# Changing a minibinder against a DinB-like domain-containing protein

The target is a DinB-like domain-containing protein from Bacteroidota.

Target sequence: MTDQEQHIKKNLEVLRNELDQLFDFFENGLDYHKMVYEFWNAKDILGHITFWHESFARNISDLGKGIKPKPLKGKLSEVNIQSVETTKNESIASLIKRLKEAQATIEEFIFDDTIDLIPYKKGSRDYSRSEHLEVVSHHIHKHLTDISKKYGTTKE

Starting binder sequence: MSEAEKLLKKAISLLEKAYKISLKEAIAVFEKYARYFVDNGLDDAAMALLDKLEELPGDEDYDDEIKNTLSIYYKKLDFMGYGIFSNQ

Backbone model:
């Protein structure tokens, strides 16, 4: 196993662990409409995470298939509003299914050595496979931390 | 106008003036105020300033230095999309 493959494997394991914690939280039958941020409740955050995860999956899949990816564009604030608005009427079960399918797609392509740099959003620099896993893992971790503060739990 | 709103208005004005001088000056102003806003929990103000930095090039491709700065703050702010200052 190359050093690059070891880094990808390590960062993929971190991402899987963050996703498992997220799934565990949403399986507990709590009130998921409790506000975590000024405008977003916990369920909105799940939709937001799903939306961004699908963007990663789509971009890496396109690259693996030799298709030029079309990363999300527009101001970050507008993209994040869209992430909640487009997922707002979906059930938690539907969002978890979409998120798991996106993760399966990422895992299908993440060890493909023909993929070098993956776009994140138009306007940002592109990321290596290992770095993109790290960015997404950190994003989910931050949300889990903020959810835990509002629900009075700490997963440790 | 709150103190945060006043400071954001000042930061936006300074960012616009700095951009007319050079990209290097604009990034310096942006990082000074965005760092202050993030460090003080004023994430809405940081997002509004980020929105402004994204606007300034217009339809031009972003320079690598702007892309690097955007990547840093996208990571710091990718957990929110709403705020009282967004889309100014």
């Amino acid at each position: 196993m190359t050093d690059q493959e070891q880094h990808i494997k390590k960062n993929l394991e971190v991402l899987r662990n963050e996703l498992d914690q997220l799934f565990d939280f949403f399986e507990n039958g709590l009130d998921y409409h409790k506000m975590v941020y000024e405008f977003w409740n916990a369920k909105d955050i799940l939709g937001h995470i799903t939306f961004w995860h699908e963007s990663f999956a789509r971009n890496i899949s396109d690259l693996g298939k030799g298709i030029k990816p079309k990363p999300l564009k527009g101001k970050l604030s507008e993209v994040n509003i869209q992430s909640v608005e487009t997922t707002k009427n979906e059930s938690i079960a539907s969002l978890i299914k979409r998120l798991k399918e996106a993760q399966a797609t990422i895992e299908e392509f993440i060890f493909d050595d023909t993929i070098d740099l993956i776009p994140y959003k138009k306007g940002s620099r592109d990321y290596s496979r290992s770095e993109h896993l790290e960015v997404v893992s950190h994003h989910i971790h931050k949300h889990l931390t903020d959810i835990s503060k509002k629900y009075g739990t700490t997963k440790e | 106008m709150s103190e945060a709103e006043k400071l954001l208005k000042k930061a936006i004005s300074l960012l616009e003036k700095a951009y007319k001088i050079s990209l290097k000056e604009a990034i310096a102003v942006f990082e000074k105020y965005a760092r202050y806003f993030v460090d003080n929990g004023l994430d809405d103000a940081a997002m509004a300033l980020l929105d402004k930095l994204e606007e300034l090039p217009g339809d031009e491709d972003y320079d690598d230095e702007i892309k690097n700065t955007l990547s840093i703050y996208y990571k710091k702010l990718d957990f929110m999309g709403y705020g009282i200052f967004s889309n100014q």

Every structure and binding effect described here is a computational prediction, and none was measured experimentally.

## Mutant 1: S71E

With S71E, predicted affinity is lower than for the starting design, which remains the running best. The binder's Ser71, on helix 4, hydrogen-bonds to the backbone of Arg125 in a target loop. The mutant has no reliable pose, but glutamate is probably too long to make that close approach, even beside a positively charged residue.

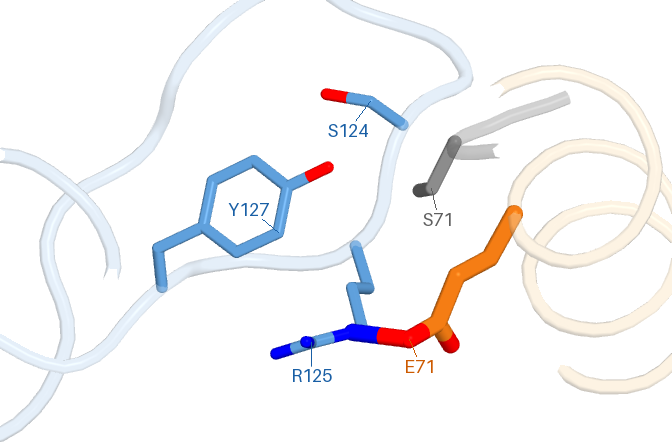
S71E beside target Ser124, Arg125 and Tyr127, with the old side chain in gray, the new one in orange and target residues in blue. Throughout, dashed lines are the polar contacts of just the one model drawn; the text follows the consensus of the predictions, so the two can differ.

## Mutant 2: L70H

L70H comes out behind in the prediction. Leu70, next door on the binder's helix 4, rests against target Gly123. Glycine leaves its backbone exposed, and leucine may cover that surface better than a polar ring can. The histidine's actual contacts are unknown because the complex cannot be modelled with confidence.

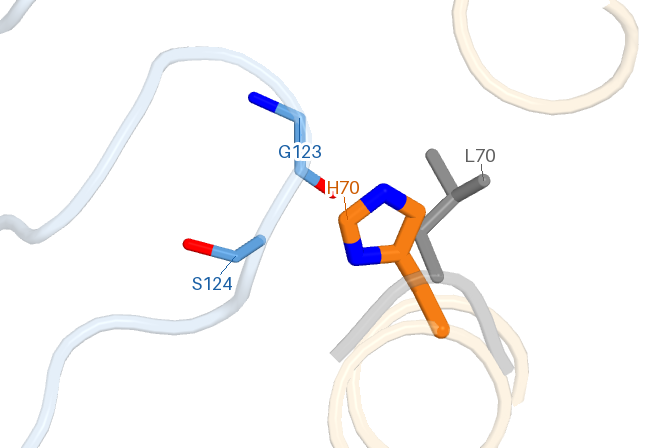
L70H with target Gly123 and Ser124.

## Mutant 3: D51E/Y62F/D78M

D51E/Y62F/D78M is a poorer predicted binder. In the running best, Asp51 on helix 3 lies against target Lys75 and hydrogen-bonds to Ser77, while Tyr62, in a binder loop, touches target Gly123. Asp78 on helix 4 hydrogen-bonds to target Tyr120 and, through its backbone, to His139. The mutant's placement is uncertain, and the loss cannot be assigned to any one change.

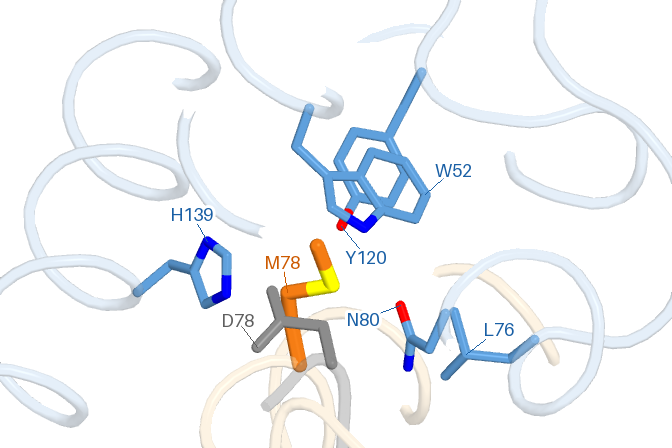
D78M among target Trp52, Leu76, Asn80, Tyr120 and His139.

## Mutant 4: M47L/E54D/S71T

The modelled interaction gets weaker with M47L/E54D/S71T. On the binder's helix 3, Met47 covers target Leu76 and Ser77, and Glu54 bridges two parts of the target, hydrogen-bonding to the Leu76 backbone and forming a salt bridge with Lys121. Aspartate may fall short of that span, and threonine may crowd the approach to target Arg125. With simultaneous changes and no dependable pose, both explanations are conjecture.

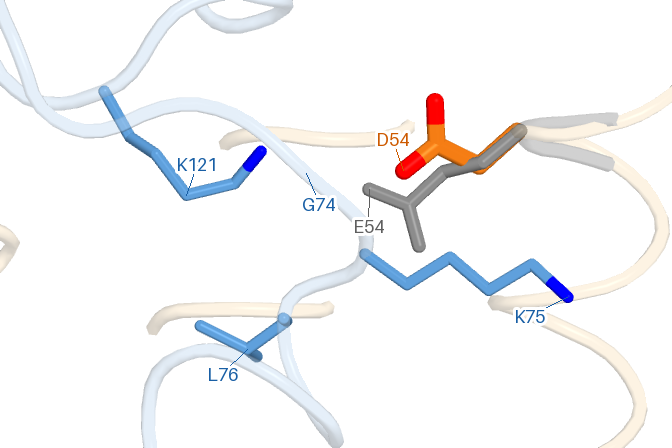
E54D near target Gly74, Lys75, Leu76 and Lys121, with the mutant laid onto the earlier design's pose.

## Mutant 5: L77T

L77T lowers predicted affinity. Leu77, on the binder's helix 4, only grazes target Leu76, and the mutant does not settle into a clear pose. So light a contact explains little. Threonine is less favorable in a helix and less hydrophobic, so the cost may lie within the binder itself.

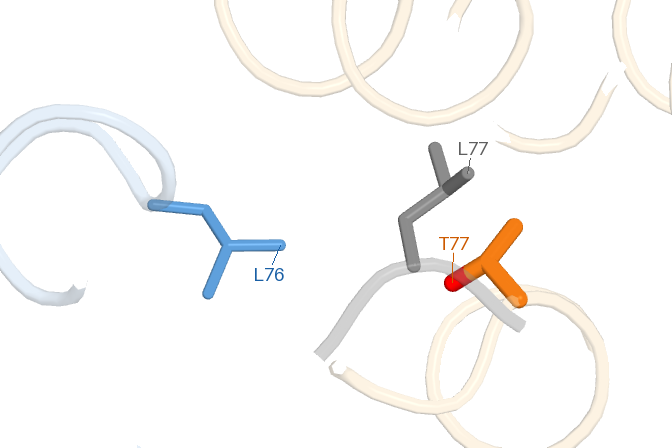
L77T next to target Leu76.

## Mutant 6: Y74W

Y74W comes out behind the running best in the prediction. The binder's Tyr74, on helix 4, fits among target Leu76, Lys121 and Ser124 and hydrogen-bonds to Lys121. Tryptophan is still aromatic, but it is bulkier and lacks the hydroxyl. Either difference could spoil the fit, though there is no trustworthy pose to check.

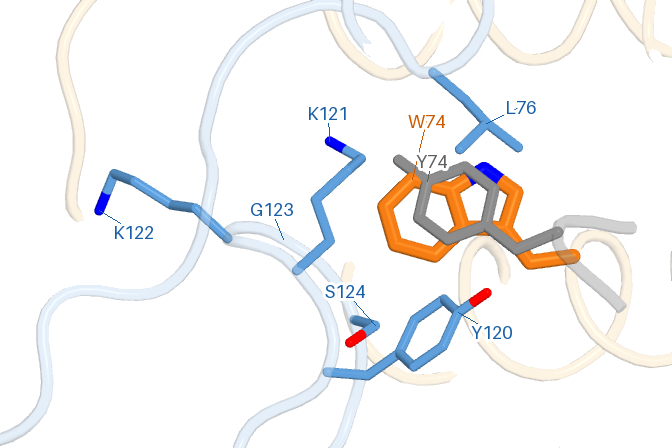
Y74W beside target Leu76 and the loop from Tyr120 to Ser124.

## Mutant 7: M80V

M80V is a much better predicted binder and becomes the running best. Position 80 lies in the binder loop after helix 4, and with either residue its backbone hydrogen-bonds to target Asn80. The unchanged contact does not explain the gain. One possibility is that compact, beta-branched valine steadies the loop in a shape suited to that bond.

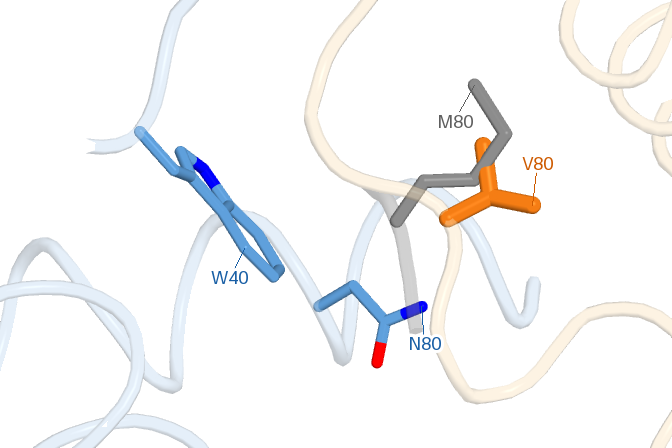
M80V with target Trp40 and Asn80.

## Mutant 8: Y74W

Y74W, now on the Val80 background, makes the modelled interaction much weaker. The binder again gives up the tyrosine that nests against target Leu76, Lys121 and Ser124, and again its pose is uncertain. The same direction on both backgrounds suggests that the larger ring suits this site poorly.

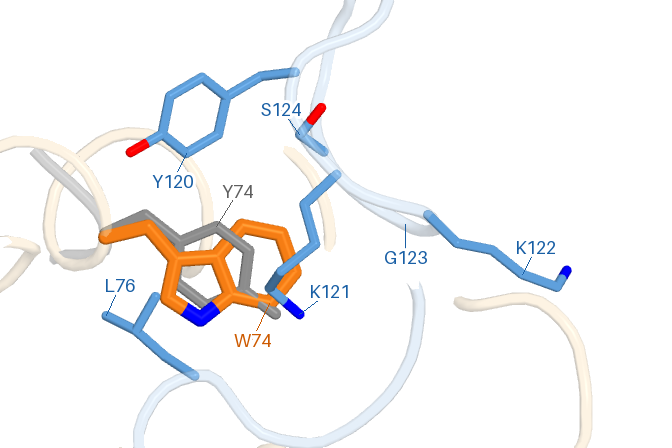
Y74W with target Leu76 and the stretch from Tyr120 to Ser124.

## Mutant 9: D78M

With D78M alone, predicted affinity is higher, and this mutant takes over as the running best. The binder's Asp78 hydrogen-bonds to target Tyr120, with backbone bonds to His48 and His139. Met78 gives up the bonds to Tyr120 and His139 but packs against both rings and against Trp52. Its backbone keeps the His48 bond and adds one to target Asn80. Elsewhere, binder Glu60 gains a salt bridge with target Lys122.

This aromatic pocket probably prefers a flexible hydrophobic chain to a partly buried charge. D78M was also in mutant 3, where the accompanying changes or the absence of Val80 may have masked its benefit.

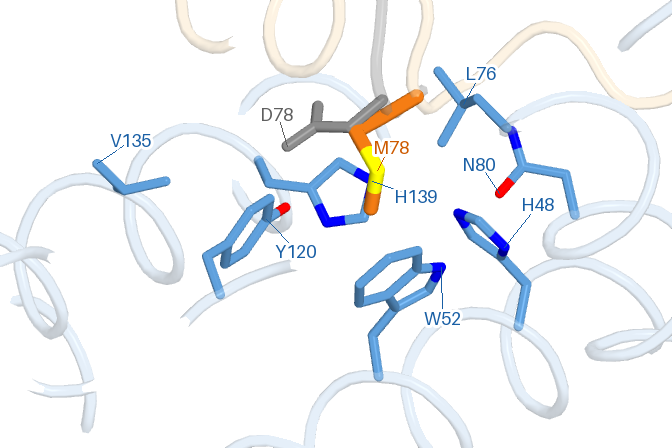
D78M among target His48, Trp52, Asn80, Tyr120 and His139.

## Mutant 10: E54A/Y74S/F79E

E54A/Y74S/F79E comes out far behind in the prediction. It removes the binder's Glu54 carboxylate and Tyr74 ring, both of which engage target Leu76 and Lys121. It also replaces Phe79, a binder loop residue lying against target Lys142. Glutamate could in principle pair with that lysine, but no convincing pose emerges. The combined loss of packing and polar contacts is a likely cause.

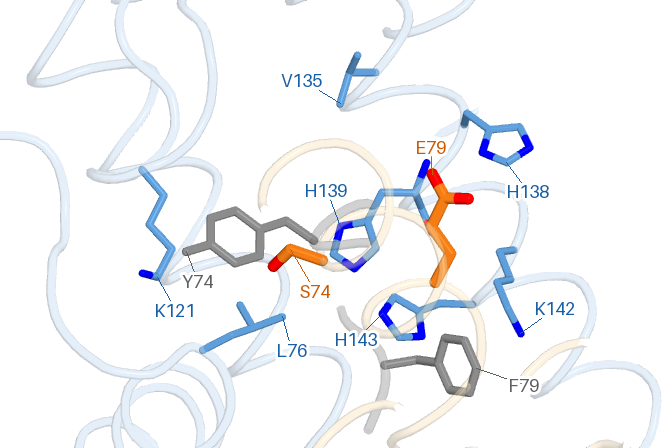
Y74S and F79E with target Leu76, Lys121, His139, Lys142 and His143, the mutant laid onto the earlier design's pose.

## Mutant 11: I27L/F79S/Y82R

I27L/F79S/Y82R is a poorer predicted binder. Position 27, on helix 2, has no lasting target contact before or after. Ser79 touches target His143 in place of the phenylalanine's contact with Lys142. In the same binder loop, Arg82 keeps the tyrosine's contact with target Ile81 but loses Phe39. Binder Glu55 and Lys67 also stop packing against target Lys75 and Arg125, respectively. Removing the ring at 79 is a plausible cause, though it is not isolated here.

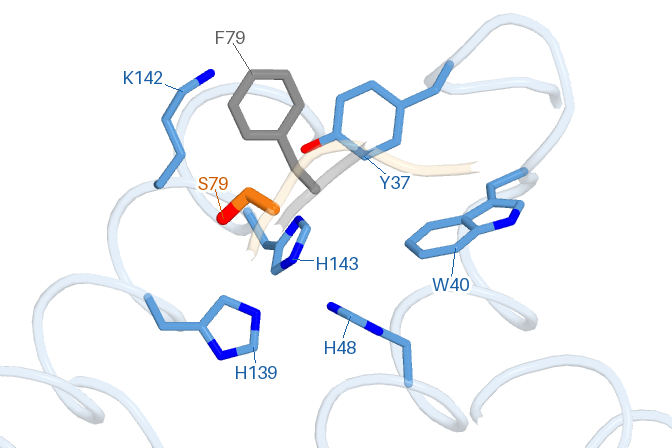
F79S with target Trp40, His48, His139, Lys142 and His143.

## Mutant 12: Y62P

Predicted affinity is much lower with Y62P. Proline still touches target Gly123 from the binder loop, as the tyrosine does. Binder Tyr74 picks up a contact with target Tyr120, while the salt bridge from binder Glu60 to target Lys122 disappears. These shifts seem small for such a drop, so proline may also be distorting the loop ahead of helix 4.

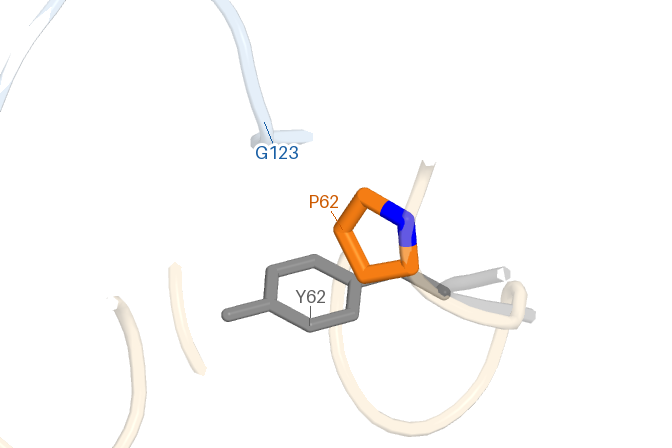
Y62P against target Gly123.

## Mutant 13: D51P/L70M/Y74F

The modelled interaction gets far weaker with D51P/L70M/Y74F, and the binder cannot be placed reliably. Proline removes Asp51's hydrogen bond to target Ser77 and may kink helix 3. Methionine replaces the leucine over target Gly123, and phenylalanine lacks the hydroxyl Tyr74 can offer target Lys121. Any of these could contribute, so this mutant does not establish the hydroxyl's value.

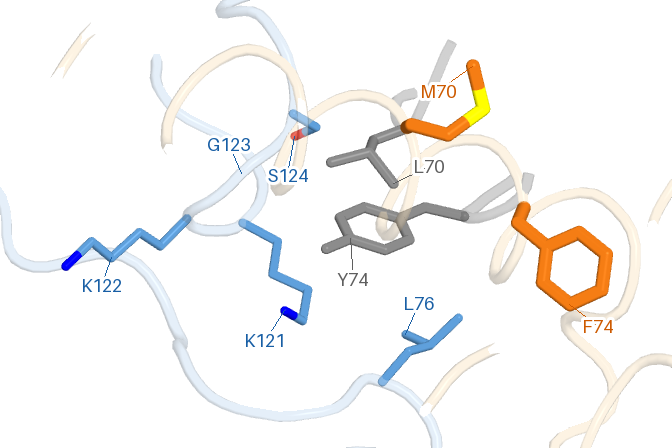
Y74F and L70M beside target Leu76 and Lys121 to Ser124, with the mutant laid onto the earlier design's pose.

## Mutant 14: K52R/M78D/V80P

K52R/M78D/V80P is a far poorer predicted binder. Position 52, on helix 3, stays clear of the target. The restored Asp78 only brushes target Lys142 and His143, away from the aromatic pocket that methionine fills. Pro80 lies against target Tyr37 and Trp40 and loses the backbone bond to Asn80, consistent with proline having no amide hydrogen.

Binder Tyr74 and Lys75 gain contacts with target Tyr120 and Tyr127, respectively, but Phe79 leaves target Lys142 and Glu60 loses its salt bridge. The changes at 78 and 80 probably dislodge this end of the interface together.

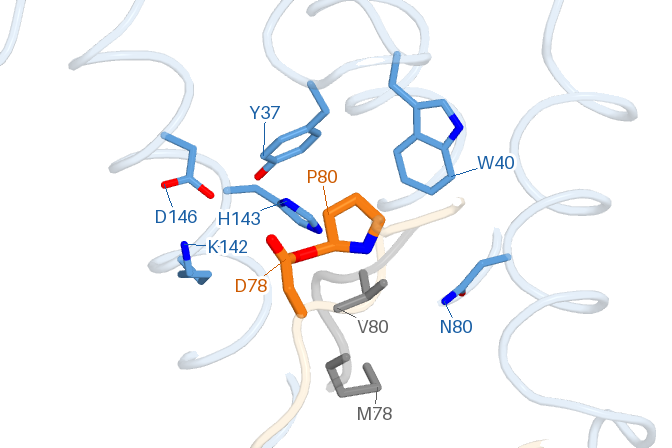
M78D and V80P with target Tyr37, Trp40, Asn80, Lys142 and His143, the old binder laid onto the new pose.

## Mutant 15: S13E/D59E/Y82R

S13E/D59E/Y82R comes out ahead in the prediction and is the new running best. Position 13, on helix 1, makes no steady target contact with either residue. In a binder loop, Asp59 hardly reaches target Lys122, whereas the longer Glu59 packs against Lys122 and Gly123, although neighboring Glu60 loses its salt bridge. Arg82 keeps the contact with target Phe39 and gives up Ile81.

The added reach at 59 is an appealing explanation, but no change is tested alone. Y82R also appears in mutant 11, so arginine looks tolerated without being demonstrably helpful.

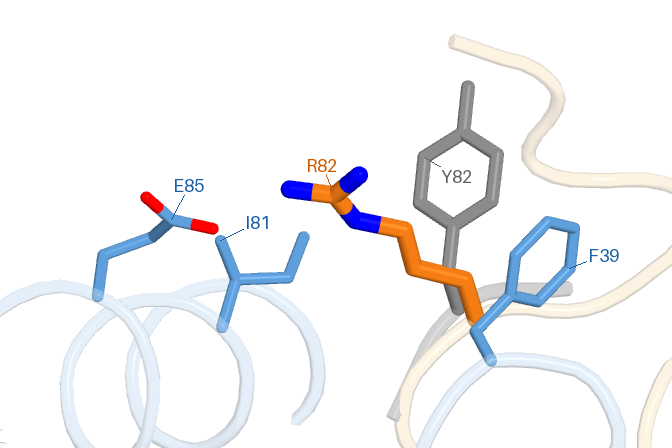
Y82R with target Phe39, Ile81 and Glu85.

## Mutant 16: G81W

G81W gives lower predicted affinity. Gly81, in the binder loop after helix 4, sits just within reach of target Trp40, Ser77 and Ile81. Tryptophan packs against target Glu38, Phe39 and Trp40, so the contacts alone would suggest a gain. The loop may need glycine's backbone freedom or small size more than it needs extra surface.

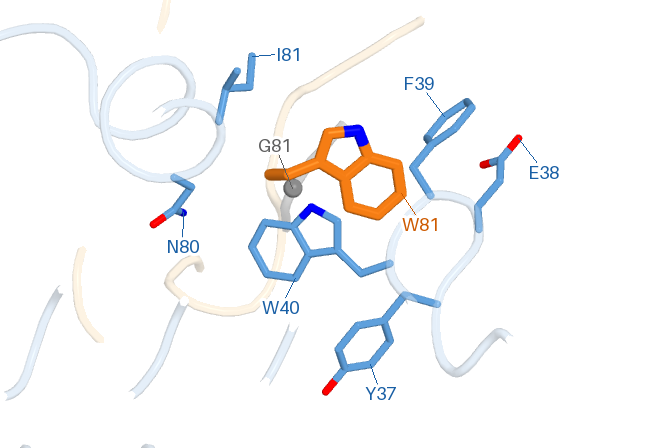
G81W beside target Glu38, Phe39, Trp40 and Ile81.

## Mutant 17: E54G

With E54G, the modelled interaction gets much weaker. Glycine keeps none of Glu54's packing against target Lys75, its hydrogen bond to the Leu76 backbone or its salt bridge with Lys121. Helix 4 suffers too: binder Asn68, Leu70 and Tyr74 lose contacts with target Arg125, Gly123 and Leu76, respectively. Glu54 thus appears to help seat both helices, although glycine may also destabilize helix 3.

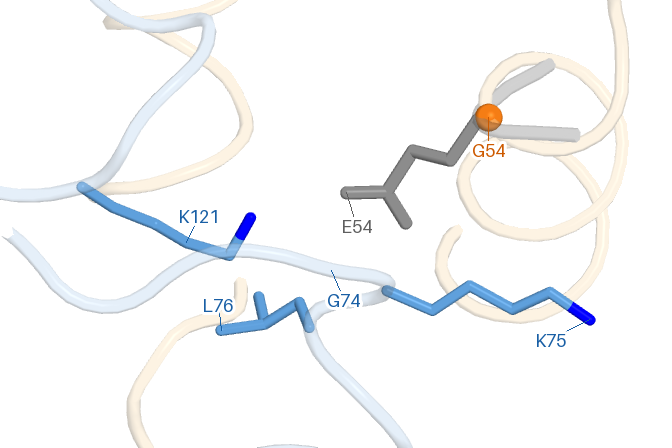
E54G with target Gly74, Lys75, Leu76 and Lys121.

## The best design and what the target wants

The best design is mutant 15, which carries S13E/D59E/D78M/V80 changes together with Y82R, the valine coming from M80V. It is a far better predicted binder than the starting design, and its interface is modelled with confidence.

Final binder sequence: MSEAEKLLKKAIELLEKAYKISLKEAIAVFEKYARYFVDNGLDDAAMALLDKLEELPGEEDYDDEIKNTLSIYYKKLMFVGRGIFSNQ

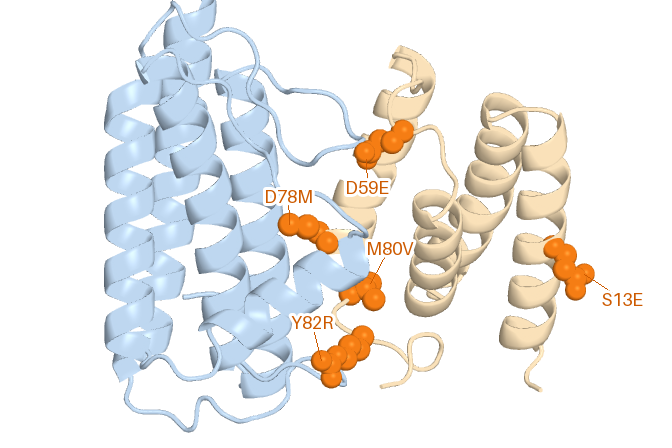
The whole final complex, with the target in pale blue, the binder in pale orange and side chains that differ from the start as orange spheres.

The predictions favor a binder that holds the target's Lys75 to Ser77 segment and its Tyr120 to Arg125 loop together. A long acidic side chain at binder position 54 and tyrosine at 74 each reach both Leu76 and Lys121. Around them, the model favors small Ser71 against the backbone of target Arg125, and Leu70 and Tyr62 over target Gly123. Binder Met47, Leu50, Asp51 and Glu55 line the Lys75 to Ser77 segment, and Glu59 reaches target Lys122, though none of these is tested alone.

At the end of helix 4, the predictions favor hydrophobic methionine at 78 for the pocket of target Trp52, Tyr120 and His139, and valine at 80, with its backbone bonded to target Asn80. Glycine is preferred to tryptophan at 81 and leucine to threonine at 77. Phe79, lying against target His139, Lys142 and His143, is probably worth keeping.

The changes they disfavor are removing the side chain at 54, enlarging the ring at 74, putting glutamate at 71 or histidine at 70, and placing proline at 62, and probably at 51 or 80. Extra contact area alone does not ensure higher predicted affinity, particularly where it may cost a binder loop its shape.